# Shaping a nanobody against a MoaD/ThiS family protein

The starting design is a nanobody set against a bacterial MoaD/ThiS family protein. All structures and outcomes here are computed, and none is measured.

Target sequence: MPLLVKLSTTLRKQVPDYDPNAGLEVEFLPGESAEGLIHRLGLDPARIKIIMVNGRSAALEQGLKDGDRVGLFPPVGGG

Starting nanobody: QVQLVESGGGLVQAGGSLRLSCAASGYTDGLSMMGWFRQAPGKEREGVAAMLSGDDKPLYADSVKGRFTISRDKGKNTVYLQMDSLKPEDTATYYCAAEHGVTIGRNYIQWGQGTQVTVSS

A model of the two together, with the target as the first chain:
Amino acid sequence: MPLLVKLSTTLRKQVPDYDPNAGLEVEFLPGESAEGLIHRLGLDPARIKIIMVNGRSAALEQGLKDGDRVGLFPPVGGG
Amino acid sequence: QVQLVESGGGLVQAGGSLRLSCAASGYTDGLSMMGWFRQAPGKEREGVAAMLSGDDKPLYADSVKGRFTISRDKGKNTVYLQMDSLKPEDTATYYCAAEHGVTIGRNYIQWGQGTQVTVSS
């Protein structure tokens, strides 16, 4: 099952073909953490303030599971 | 475009070993992942092992840890899957995959044509 990745407004600008209704379908890699996913997407973890996995706040080290829904949110301001 | 060429599949008895190879060519700059997936008849494709760009720690499915080893030949954009202690449950078509990051555009993942691995009891 692919992961479903949803990006907030400012992060969407880094993804040329992002569709906010569909999000990103990304192949699941067993054993991958949220940080690994962020790097694999070509995004910078330092620019991501909040990670949500299945509607719950998660750390960078959070292990992902097949079919997880992942939300990525940038800092509110400054930083 | 990335082109992927797989080899090394075959028929082997349970407990045996096989080594799969996948050579990437074409536009290999900016790859974020190379890895192996498999699909048995009537089942969904599942990830087996992967190497991420910039991280030397391989990822493995729990079902293959300790038996399979993914490795990479840095000079040739080639990844290998050493499969030891093979079980009938490992029977599947094995696909090489390569992925670019989403910031560089479309077609984030490319697939090889697949190689058959059959493990007899």

Residues are numbered sequentially along each chain, not by an antibody scheme.

The nanobody's S32 and M33 in CDR1, with E99 in CDR3, gather around R40 on a target helix. Its M33, F37, A50 and L59 surround L29 on a target loop. CDR3 also reaches target Q14, V15, D17, E27 and L41.

Each round makes substitutions in the nanobody and compares the result with the baseline, the best design so far.

## CDR2 and its neighbours

Is the L59N and R106H variant worth pursuing for binding? No, it is predicted to bind worse. In the baseline, L59 in CDR2 lies against target L29 and E32, while R106 in CDR3 forms a salt bridge with target D17. The variant cannot be placed reliably. Losing either the hydrophobic contact or the charge pair could be responsible.

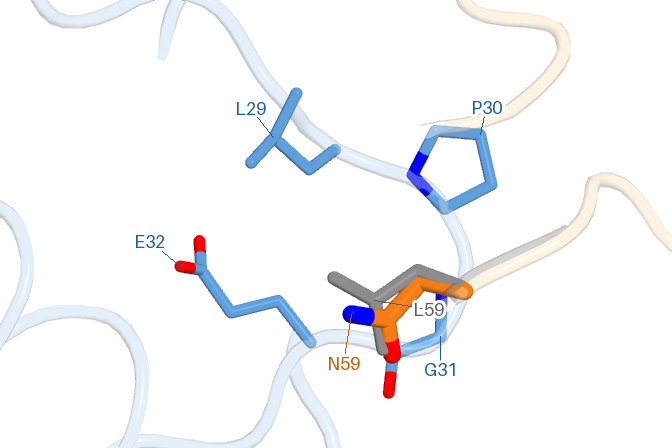
L59N, with the variant laid onto the earlier design's pose, shows the old side chain in gray, the new one in orange and target L29, P30, G31 and E32 in blue. Dashes in these pictures mark polar contacts in a single prediction; only those that persist from model to model count as bonds in the text.

Does G54Y reduce predicted binding? No, it increases it, and this variant becomes the baseline. G54 in CDR2 has no lasting contact with the target, whereas tyrosine rests against target G36 and H39. A helical glycine leaves exposed backbone that a flat ring can cover, which probably explains the gain.

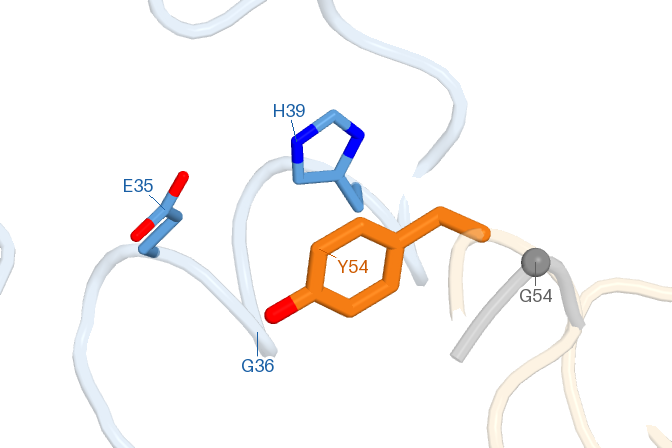
G54Y is shown with target E35, G36 and H39.

Is there any binding benefit from L59Y? None, and the predicted loss is large. Leucine fits against target L29 and E32, but with tyrosine the complex has no dependable arrangement. The ring may be too bulky here.

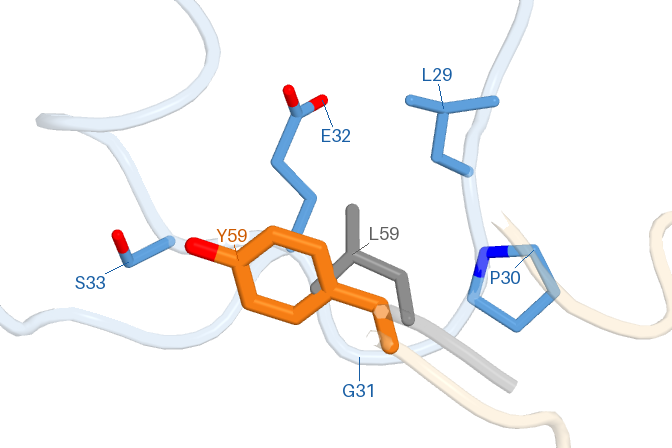
L59Y is shown beside the target stretch from L29 to S33.

Does A50V help, hurt or leave binding alone? It hurts, by prediction. Both side chains at this CDR2 position touch target L29, but with valine present, the nanobody's L59 leaves L29 and meets target G31. The added bulk seems to displace a useful neighbour.

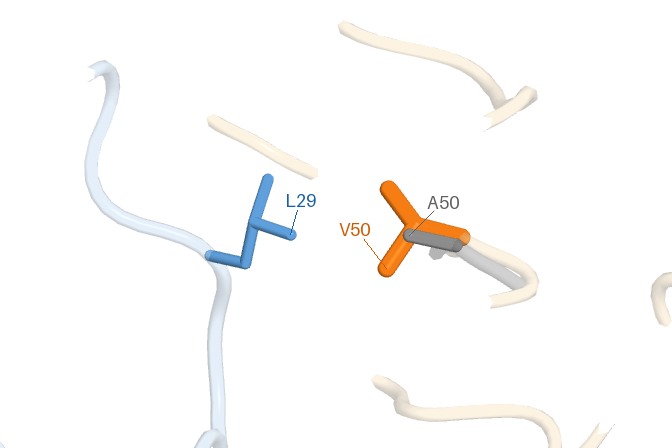
A50V is shown with target L29.

Is the A50Y and V102I variant worth pursuing? No, its modelled binding is far worse. A50 sits against target L29, and V102 in CDR3 nestles against target V15 and L41, with a backbone hydrogen bond to L41. The variant's placement is uncertain. Crowding at position 50 would agree with the valine result, but isoleucine may share the blame.

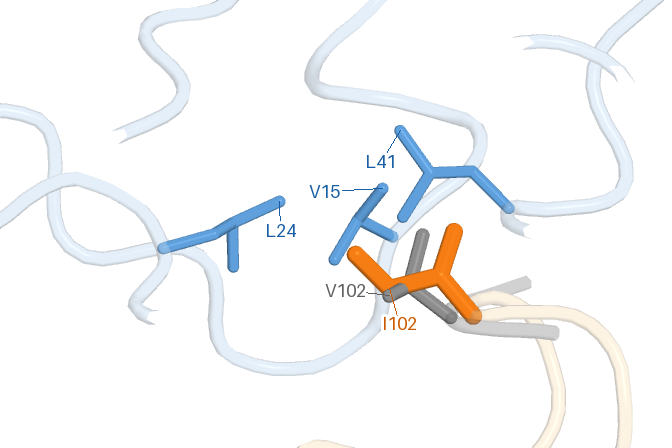
V102I is shown with target V15, L24 and L41.

Does L52Y reduce expected binding? Yes, it does. L52 in CDR2 touches target G36. Tyrosine keeps that contact, reaches target R40 and hydrogen-bonds to target E32, but the nanobody's Y54 loses its hold on G36. The two rings may compete for the same patch, so new contacts need not mean a net gain.

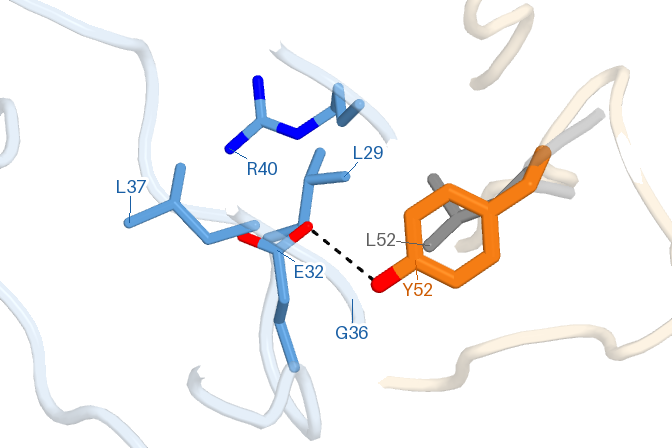
L52Y is shown with target L29, E32, G36, L37 and R40.

Do Y54G and I109L bring any binding benefit? None, as together they are a major predicted liability. The first removes the ring from target G36 and H39, and the second reshapes a CDR3 side chain lying against target E27. No trustworthy binding position emerges. Undoing the earlier gain probably contributes, but the effect of I109L cannot be separated.

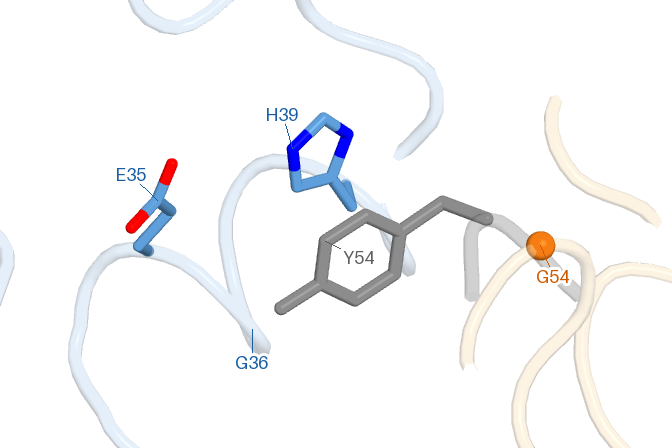
Y54G is shown with target E35, G36 and H39.

## CDR3 and the surroundings of target R40

How does I104R rate: helpful, harmful or neutral? It helps predicted binding and joins the baseline. Neither isoleucine nor arginine at this CDR3 position keeps a steady hold on the target, so the contacts do not explain the gain.

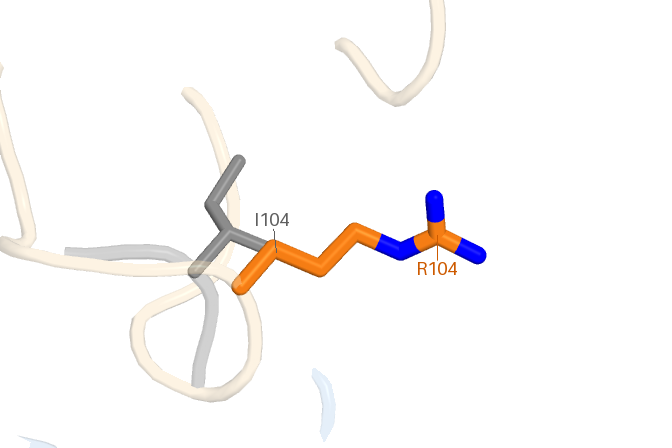
I104R is shown with no target residue close enough to draw.

Is E99Q worth pursuing for binding? Yes, it is predicted to bind better and is carried forward. Glutamate forms a salt bridge with target R40, while glutamine hydrogen-bonds to R40 and lies against it. The nanobody's T103 loses contact with target G42. Target E27 is also nearby, so removing a negative charge may relieve repulsion that offsets the salt bridge.

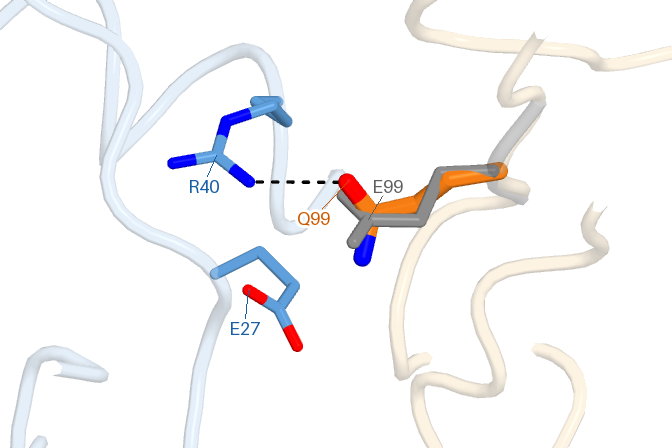
E99Q is shown with target E27 and R40.

Does M33W reduce modelled binding? Yes, sharply. Tryptophan touches target L29 and R40 just as methionine does. However, the nanobody's Q99 loses its hydrogen bond to R40, and its R106 stops resting against target D17. A large, rigid ring likely disturbs a fit that flexible methionine allows.

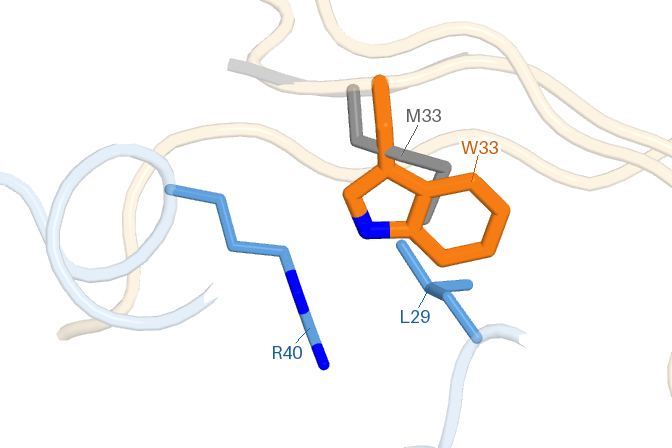
M33W is shown with target L29 and R40.

Does G105Y offer any binding benefit? The prediction shows little benefit or harm, so the baseline keeps glycine. G105 in CDR3 only grazes target P16 and D17, and tyrosine finds no consistent partner. The ring appears to have nothing to cover.

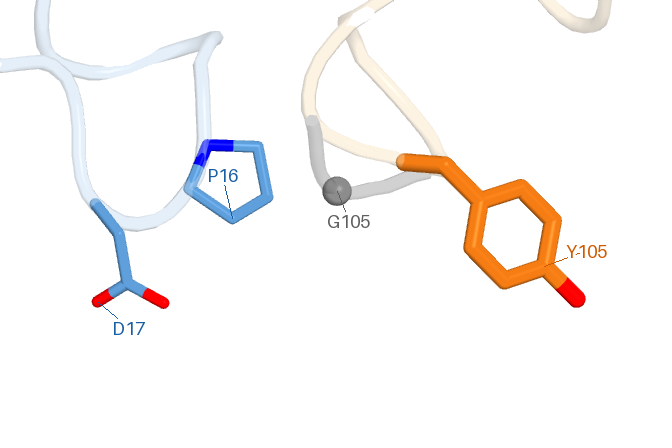
G105Y is shown with target P16 and D17.

Do Q99R and R106G together help, hurt or make no difference? They help predicted binding, and both enter the baseline. R99 gives up glutamine's hydrogen bond to target R40 but forms a salt bridge with target E27, while still lying against R40 despite their like charges. G106 loses arginine's side-chain contact with target D17 but keeps the backbone hydrogen bond.

The nanobody's N107 now also touches target L24 and hydrogen-bonds to the backbone of target E25. The new charge pair and a more flexible loop are both plausible causes, and neither substitution is tested alone.

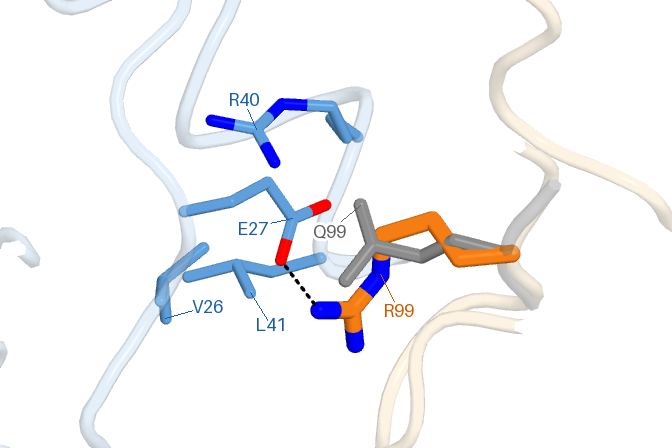
Q99R is shown with target V26, E27, R40 and L41.

## The target's loops, strand and helix end

Is L59F worth pursuing for binding? No, it is expected to bind worse. Phenylalanine keeps leucine's contact with target E32 but trades target L29 for G31, and the nanobody's Y54 loses target E35. Taken with the tyrosine and asparagine variants, this suggests that the site prefers leucine's size and nonpolar, branched shape.

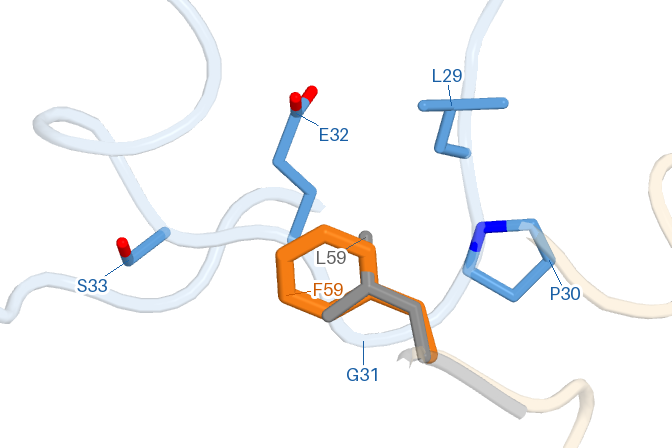
L59F is shown beside the target stretch from L29 to S33.

Does N107V reduce predicted binding? Yes, by a wide margin. N107 in CDR3 lies against target L24 and hydrogen-bonds to the backbone of target E25, and valine keeps neither contact. An amide can pair with exposed strand backbone in a way that a nonpolar side chain cannot, which may account for the loss.

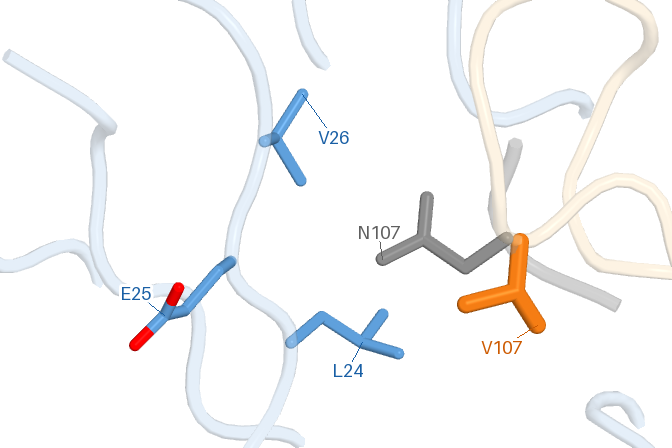
N107V is shown with target L24, E25 and V26.

Is there any binding benefit from G101Y? None, since it is a predicted liability. Glycine in CDR3 just brushes target R40, L41 and G42, and tyrosine contacts them more fully. The nanobody's T103 gains contacts with target L41 and G42, and its R99 settles against target E27. However, its M33 and R99 no longer rest on R40, and its Y54 leaves target E35. The ring seems to win its place at the expense of the fit around R40.

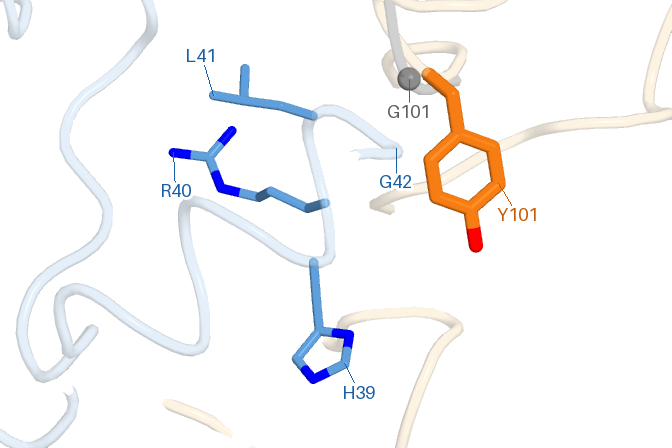
G101Y is shown with target H39, R40, L41 and G42.

Are T103S and G106K helpful, harmful or neutral? The pair harms computed binding. T103 lies against target Q14, whereas serine only skims Q14 and P16. Lysine hardly meets target D17, and the backbone hydrogen bond made by G106 is gone. The nanobody's V102 also loses target L24. CDR3 appears to loosen, though either substitution could be the cause.

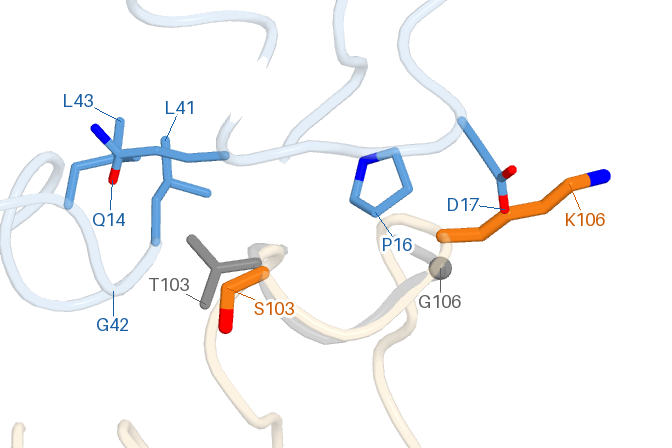
T103S and G106K are shown with target Q14, P16, D17, L41, G42 and L43.

Is S32F worth pursuing for binding? No, it is predicted to bind far worse. S32 in CDR1 sits against target R40 and hydrogen-bonds to its backbone. With phenylalanine, the nanobody has no reliable placement. The ring lacks serine's hydroxyl and is probably too large for this spot.

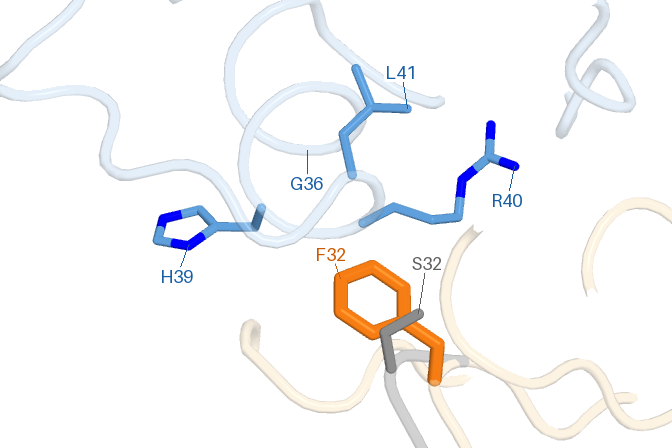
S32F is shown with target G36, H39, R40 and L41.

## What this target wants from a binder

The best design carries G54Y, E99R, I104R and R106G. It is predicted to bind far better than the start, and its interface is modelled with confidence.

Final nanobody: QVQLVESGGGLVQAGGSLRLSCAASGYTDGLSMMGWFRQAPGKEREGVAAMLSYDDKPLYADSVKGRFTISRDKGKNTVYLQMDSLKPEDTATYYCAARHGVTRGGNYIQWGQGTQVTVSS

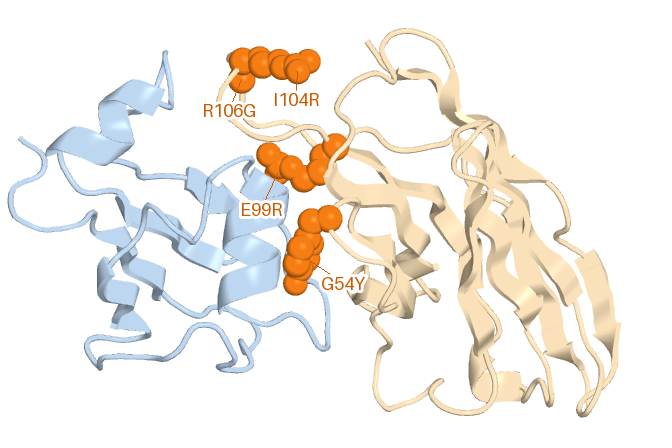
The whole final complex shows the target in pale blue, the binder in pale orange and the side chains that differ from the start as orange spheres.

Along the target helix, the predictions favor an aromatic ring at binder position 54 over target G36 and H39, with leucine beside it at 52. Around target R40, they favor small, polar S32, flexible M33 and glycine at 101. At binder position 99, glutamine beats glutamate, and arginine paired with target E27 does better still when accompanied by G106.

Around target L29, they favor compact nonpolar side chains at binder positions 50 and 59, namely alanine and leucine, alongside the untested F37. In CDR3, they favor N107 against the target strand and, for reasons unclear, R104. The binder's V102, T103, G106 and I109 also hold the interface, although their individual worth is not isolated.

The predictions discourage extra bulk at binder positions 32, 33, 50, 52, 59 and 101, and the loss of the amide at 107. A large ring is favored where it covers open target surface without displacing its neighbours.